A minibinder against a NusG-like N-terminal domain

The target is a protein from Rhodobacterales that contains a NusG-like N-terminal domain. Its binding site is a largely hydrophobic surface where strands and loops meet a helix, with charged residues along one edge. All structures and binding effects described here are computed predictions, not measurements.

Target sequence: MLSLRSAQFIAATWHLVLCKPGQNHIACRNLRGMGFDVFMPLHMSDRRRRGRLQQEPMPVFKGYVFVSAGQGAGQWHKLRSTPGVAQLIGFAGGVPAQVPASVVAGLMERCDAEGLLQPDQDFARGERIRITSGPFTDFVTTIEHVDAESRVHVLLDLLGSKARVAIDPARIARAI

Starting binder, 64 residues: DGFSMKEYLEALEKAKTPNEVFDILINGVLELIVTQHNKLSPEEMDKTEEEMFKEAKKRIKELQ

The predicted pose of the binder on its target:
Amino acid sequence: MLSLRSAQFIAATWHLVLCKPGQNHIACRNLRGMGFDVFMPLHMSDRRRRGRLQQEPMPVFKGYVFVSAGQGAGQWHKLRSTPGVAQLIGFAGGVPAQVPASVVAGLMERCDAEGLLQPDQDFARGERIRITSGPFTDFVTTIEHVDAESRVHVLLDLLGSKARVAIDPARIARAI
Amino acid sequence: DGFSMKEYLEALEKAKTPNEVFDILINGVLELIVTQHNKLSPEEMDKTEEEMFKEAKKRIKELQ
Repeated sequence: MLSLRSAQFIAATWHLVLCKPGQNHIACRNLRGMGFDVFMPLHMSDRRRRGRLQQEPMPVFKGYVFVSAGQGAGQWHKLRSTPGVAQLIGFAGGVPAQVPASVVAGLMERCDAEGLLQPDQDFARGERIRITSGPFTDFVTTIEHVDAESRVHVLLDLLGSKARVAIDPARIARAI
Repeated sequence: DGFSMKEYLEALEKAKTPNEVFDILINGVLELIVTQHNKLSPEEMDKTEEEMFKEAKKRIKELQ
């Protein structure tokens, strides 16, 4: 599989495919089997299974996947009849619509290698950050961890003592 | 009718971070394509997308 961030993959022309209901993964598998490059951004979504609330990866854009020619350029005429595919989104007259490359690249930049979209305020352990509001404004520190409520835990040196503080991601910014 | 330039611009004005602007742009462009592809010519789509990118870039500069 091509790297999500390879120059060839990012520079490709992207189109939008509507999948049949509940068949995103079927469409992806079949399109990839024909040589197309397929990108399906995922997010963790809550779902009740066996009486428990669980988080599962689910398509960010229900029913849609991004497709580019890849090694499947000779197979475009078969795309619309591919199992799991409902429609190739296009203009009147059948010309496929293009998704701007910067939109697709921006989505890929925000996904991990598995295609899981990270929240735009999702900070990680080890990142250096600056606090932008509140009593600790302008402190620069390193993230110790992010808890289940997405609060960022840092260690601050206050008057010679270390204090652990949980901070809302909206009140911090990445420091270089 | 899905896509509305007015609603898109209103959302941009409320955005507080560059990442929020980018989310609004991505969702807006995809909504434009999905809901308007059978009504707009390719040239009309491109022009609308260009305006959307211009306004998003402007908003990002205001936030920095």

The binder lays its second helix across the site, with Ile26, Val29, Leu30, Ile33 and Val34 against target residues that include Phe61, Tyr64, Phe66, Val99 and Val103. Its third helix meets the target's Phe91, Pro100 and Val103. Each candidate is made from the best design so far, called the working design, and compared with it. Substitutions are always in the binder.

Upon changing Leu30 to Trp and Glu49 to Leu, the complex is predicted to form less readily. Leu30 packs against the target's Phe61 and Phe66, and Glu49 against Pro100. In the candidate the binder sits differently, with Trp30 on the target's Val60 and Arg130, and Leu49 on Tyr64. The large tryptophan ring may not fit where leucine does, but the two effects cannot be separated here.

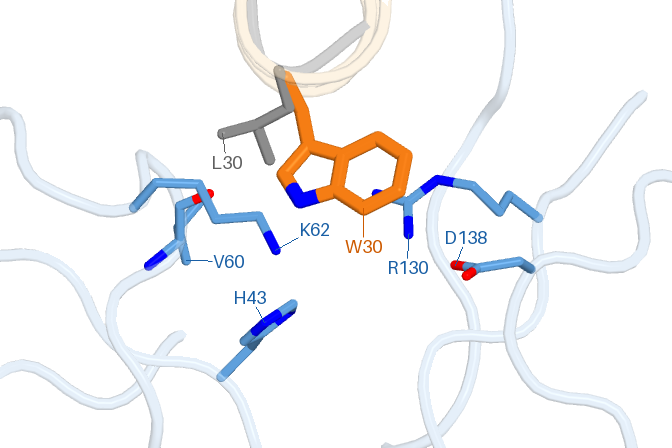
Leu30 to Trp near the target's Val60 and Arg130, with the old binder laid onto the new pose, the old side chain gray, the new one orange and target residues blue. Throughout, dashed lines are the polar contacts of just the one model drawn; a bond that most other predictions lack is treated as absent in the text.

Leu40 to Phe, when placed in the working design, shifts predicted binding unfavorably. Either side chain in this binder loop only grazes the target's Phe91. The ring finds no new packing, and the contacts do not explain the loss.

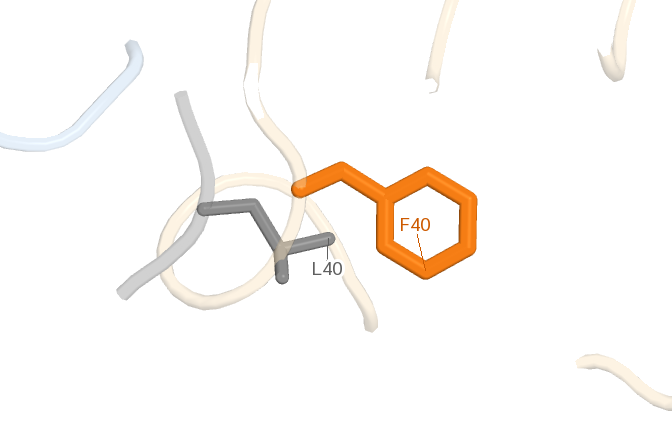
Leu40 to Phe, with no target residue close enough to be drawn.

With Pro42 changed to Ala, the binder is expected to fall far behind the working design. Pro42, at the start of the third helix, rests on the target's Phe91, and the alanine version cannot be placed reliably. Proline packs well against aromatic rings and stiffens the backbone, so either role may matter.

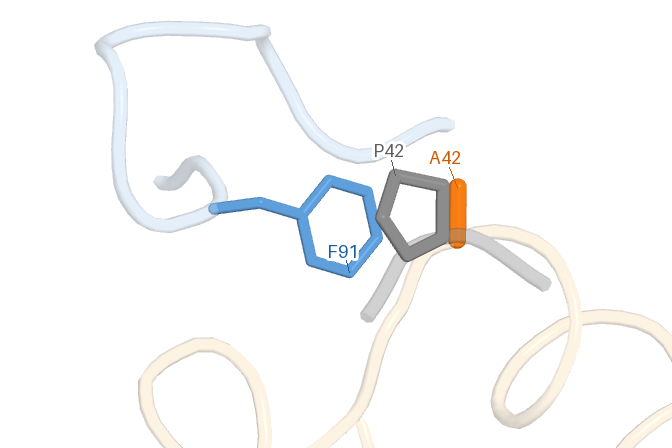
Pro42 to Ala beside the target's Phe91.

Changing Val29 to Leu sharply decreases the predicted affinity. Val29 fits against the target's Pro100 and Val103, whereas leucine yields no dependable binding arrangement. Both are hydrophobic, which suggests a problem of shape: the longer leucine may hold the second helix off the surface.

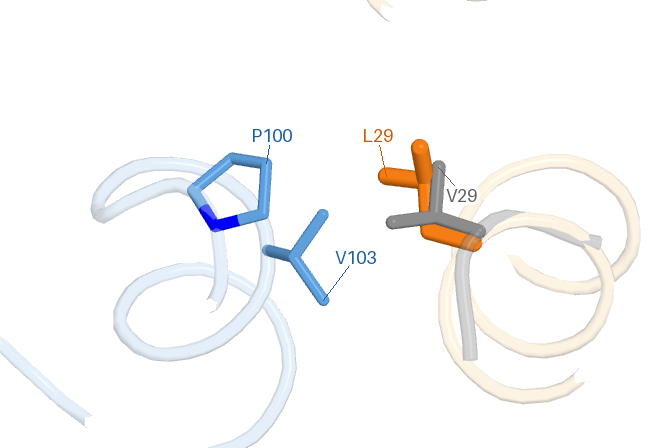
Val29 to Leu near the target's Pro100 and Val103, with the candidate laid onto the earlier pose.

The model says Glu49 to Arg greatly weakens the interface. Glu49, in the third helix, lies against the target's Pro100, and with arginine no convincing complex emerges. The added length or reversed charge could be responsible, though glutamate has no salt bridge with the target to lose.

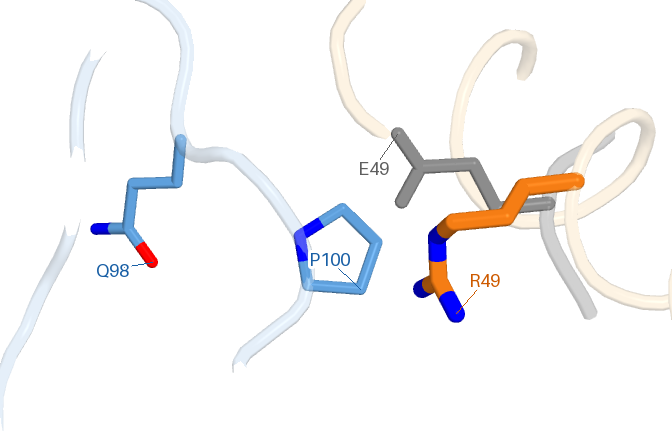
Glu49 to Arg near the target's Gln98 and Pro100.

Upon changing His37 to Lys, the complex is predicted to form far less readily. His37 packs on the target's Ile89 and Gly90 and hydrogen bonds to the Gly90 backbone. With lysine the binder moves, and Lys37 merely brushes the target's Met44. A flexible, charged chain probably cannot replace a ring that both packs and presents a well-aimed hydrogen bond.

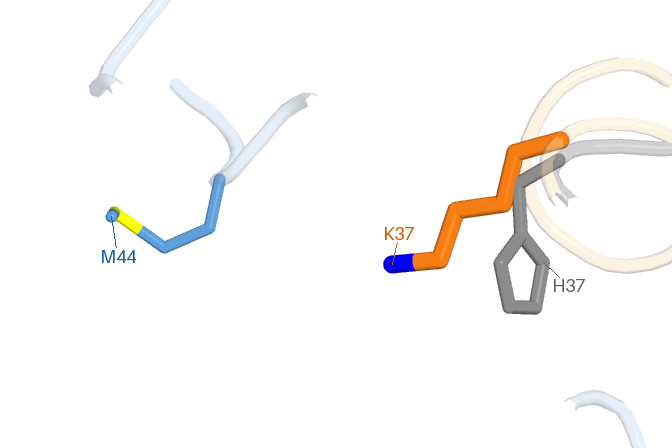
His37 to Lys near the target's Met44, with the old binder laid onto the new pose.

Ser41 to Thr, placed in the working design, shifts predicted binding favorably. Both residues make only glancing contact with the target's Phe91, so the contacts offer no explanation. Threonine keeps the hydroxyl and adds a methyl group, perhaps steadying the loop before the third helix. Thr41 is carried forward.

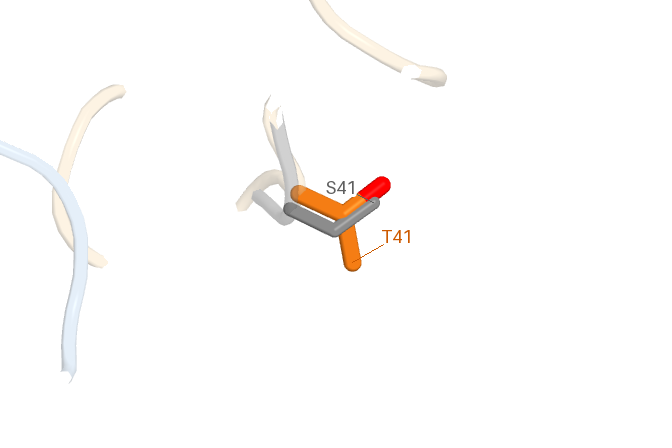
Ser41 to Thr, with no target residue near enough to be drawn.

With Val34 changed to Met, the binder is expected to outbind the working design. Valine, in the second helix, reaches the target's Tyr64, while methionine also reaches Leu16 and Phe61. Its long, flexible side chain plausibly fills hydrophobic space that valine leaves open. Met34 joins the working design.

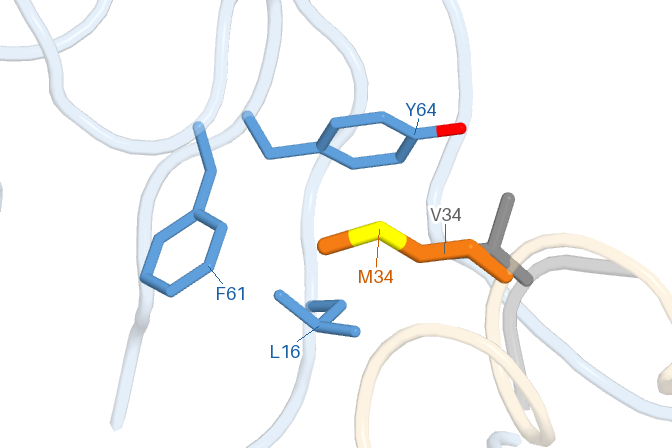
Val34 to Met among the target's Leu16, Phe61 and Tyr64.

Introducing Tyr in place of Leu30 greatly decreases the predicted affinity. In the working design, Leu30 nestles among the target's Phe61, Phe66 and Val103. The tyrosine version has no trustworthy placement. A rigid ring with a polar hydroxyl seems poorly suited to this nonpolar hollow.

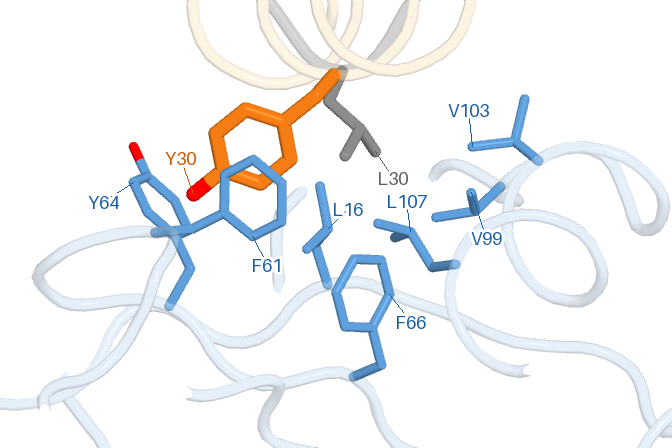
Leu30 to Tyr near the target's Phe61, Phe66 and Val103, with the candidate laid onto the earlier pose.

According to the model, Asn19 to Glu with Asp23 to Gly greatly weakens the interface. At the start of the second helix, Asn19 makes a backbone hydrogen bond with the target's Arg110 and packs on Asp122, while Asp23 forms a salt bridge with Arg110. The candidate shifts, leaving Glu19 on the target's Pro100 and Gly23 just short of packing on Val103. Glutamate may be repelled by the target's nearby aspartates, and glycine may loosen the helix, but neither is tested alone.

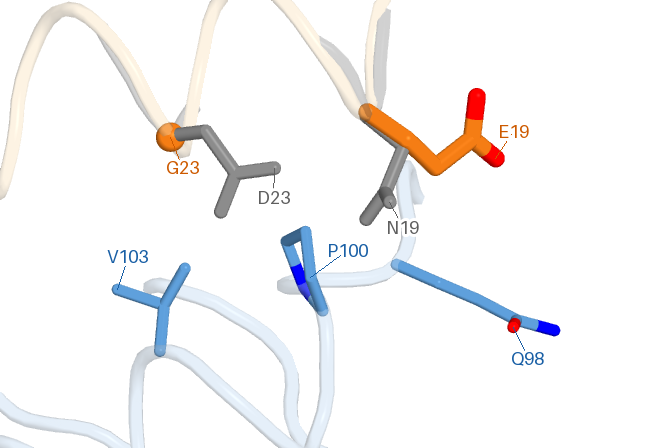
Asn19 to Glu and Asp23 to Gly near the target's Gln98, Pro100 and Val103, with the old binder laid onto the new pose.

Upon changing Met34 to Phe and Met45 to Phe, the complex is predicted to form much less readily. Met34 contacts the target's Leu16, Phe61 and Tyr64, and Met45, in the third helix, contacts Phe91. The model finds no credible arrangement for the candidate. Rigid rings may lack the give of methionine at either position or both.

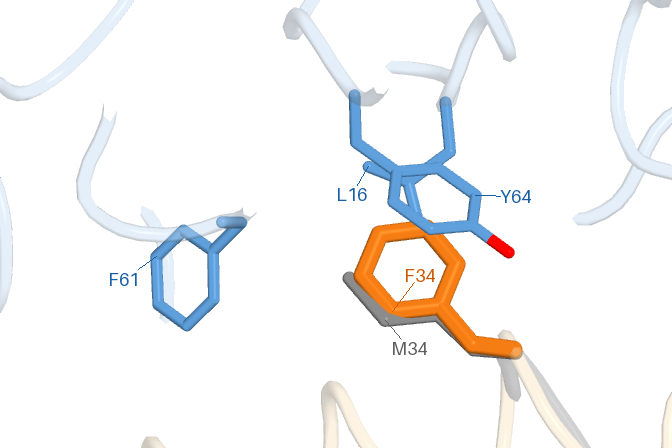
Met34 to Phe near the target's Leu16, Phe61 and Tyr64, with the candidate laid onto the earlier pose.

Asn27 to Phe, placed in the working design, leaves predicted binding about where it was. Asn27, in the second helix, skims the target's Phe61, whereas phenylalanine packs on Val60 and Phe61. The ring suits those hydrophobic neighbors, yet added contact does not guarantee a gain. The working design keeps Asn27.

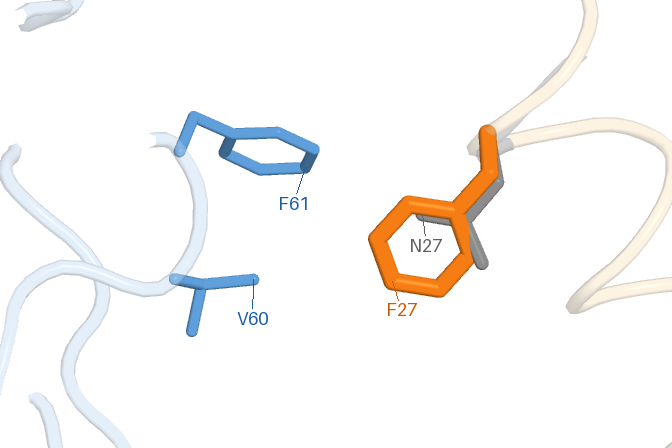
Asn27 to Phe beside the target's Val60 and Phe61.

With Leu30 changed to Ala and Leu40 to Lys, the binder is expected to underperform the working design badly. No reliable complex is found. Alanine would leave a gap against the target's Phe61, Phe66 and Val103, while lysine puts a charge in the loop near Phe91. The gap is a plausible cause, but position 40 has already proved sensitive despite its scant contact.

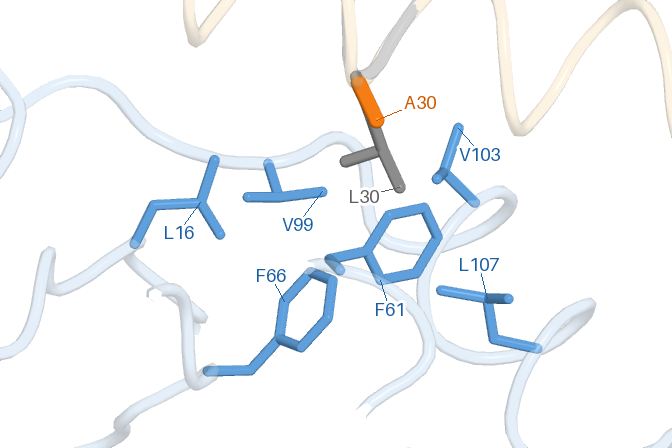
Leu30 to Ala near the target's Phe61, Phe66 and Val103, with the candidate laid onto the earlier pose.

Introducing Asn27 to Phe together with Leu30 to Ile increases the predicted affinity. Phe27 again packs on the target's Val60 and Phe61, and Ile30 keeps leucine's partners, Phe61, Phe66 and Val103. Met34 loses contact with the target's Leu16. Since Phe27 alone makes little difference, the gain seems to need isoleucine, whether by itself or in concert with the ring. Branching closer to the backbone may give a better fit at the same volume. Both substitutions are carried forward.

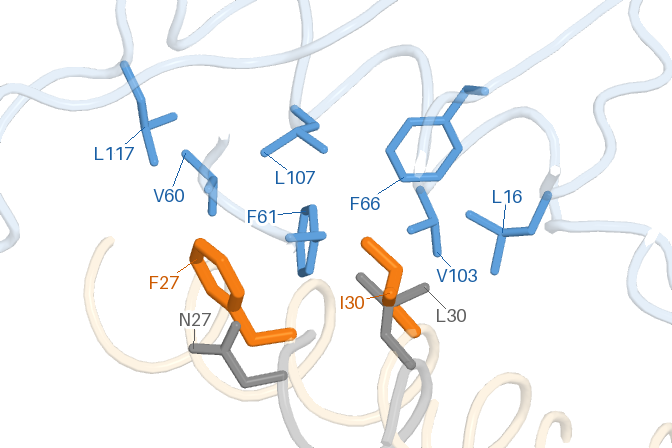
Leu30 to Ile and Asn27 to Phe near the target's Val60, Phe61, Phe66 and Val103.

The model says Asp23 to Glu leaves the interface about as strong as before. Glutamate gives up the salt bridge with the target's Arg110 and remains near the like-charged Asp120. Meanwhile, the binder's Asn19 gains a hydrogen bond to Arg110, and Phe27 gains packing on Leu107. These may compensate, and the salt bridge appears dispensable. Asp23 stays.

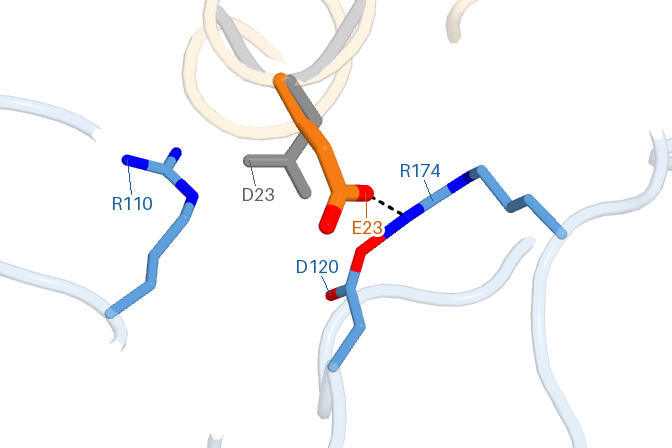
Asp23 to Glu near the target's Arg110, Asp120 and Arg174, with the old binder laid onto the new pose.

Upon changing Ile30 to Met and Phe53 to Val, the complex is predicted to form less readily. Met30 keeps isoleucine's partners and adds the target's Leu16, which the binder's Ile33 no longer contacts. In the third helix, Phe53 covers the target's Pro100 and Val103, but valine makes no lasting contact. That lost packing may explain the decline, although methionine could share the responsibility.

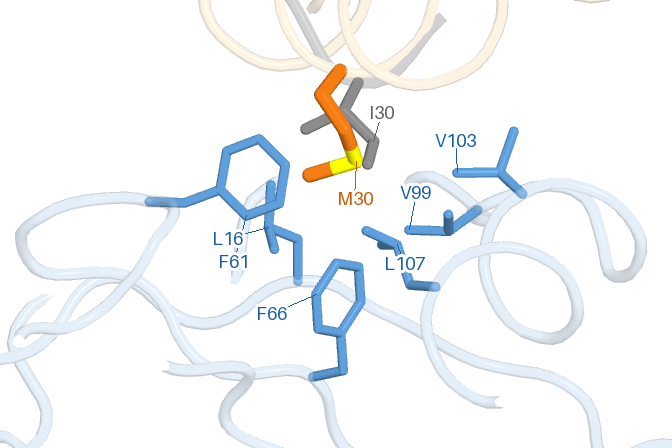
Ile30 to Met among the target's Leu16, Phe61, Phe66 and Val103.

Phe22 to Tyr and Asn38 to Thr, placed together in the working design, leave predicted binding roughly unchanged. The ring at position 22 trades the target's Gly106 for Met1, and position 38 still only brushes Gly90 and Ala92. The binder's Glu20 gains a salt bridge with the target's Arg174. These edge positions seem to tolerate conservative changes, and neither substitution is kept.

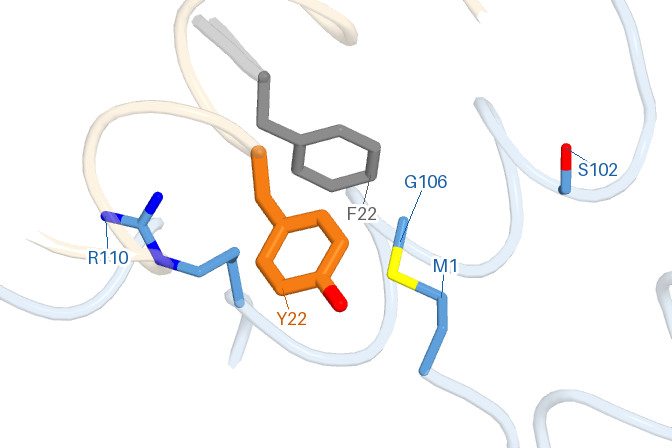
Phe22 to Tyr near the target's Met1, Gly106 and Arg110.

With Ile30 changed to Trp, the binder is expected to trail the working design by a wide margin. Isoleucine's packing on the target's Phe61, Phe66 and Val103 gives way to no well-defined complex. Here tryptophan is the only change, supporting the inference that this hollow cannot take a large ring.

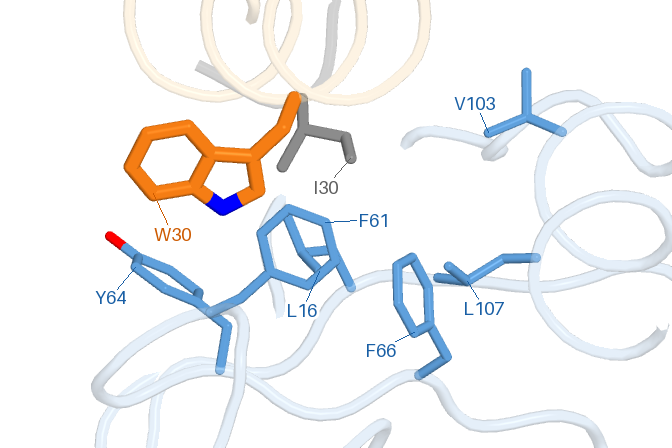
Ile30 to Trp near the target's Phe61, Tyr64, Phe66 and Val103.

The best design overall carries Asn27 to Phe, Leu30 to Ile, Val34 to Met and Ser41 to Thr. It is predicted to bind far better than the starting binder, and its interface is modelled with confidence.

Final sequence: DGFSMKEYLEALEKAKTPNEVFDILIFGVIELIMTQHNKLTPEEMDKTEEEMFKEAKKRIKELQ

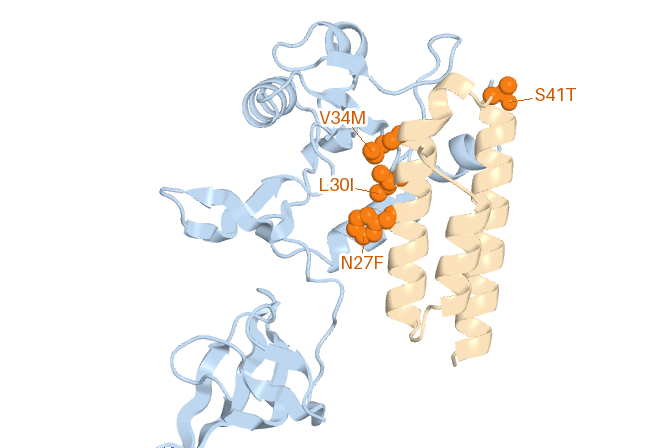
The whole final complex, with the target pale blue, the binder pale orange and the side chains that differ from the start as orange spheres.

The predictions favor a second helix with closely fitted hydrophobic side chains. Position 30 prefers a medium-sized, branched one against the target's Phe61, Phe66 and Val103, with isoleucine faring best alongside Phe27. Position 29 favors compact valine against Pro100 and Val103, and position 34 flexible methionine against Tyr64. The binder's Ile26 and Ile33 complete this face, though neither is varied.

Beyond that core, the predictions favor His37 for its packing and hydrogen bond at the target's Gly90, Thr41 in the loop, Pro42 against Phe91, and Glu49 against Pro100. Met45 and Phe53 seem worth keeping, on evidence from paired substitutions only, while position 23 accepts either acidic residue. They disfavor aromatic rings at 30, leucine at 29, lysine at 37, phenylalanine at 40, alanine at 42 and arginine at 49. On this surface, the shape of a side chain appears to count for more than added bulk.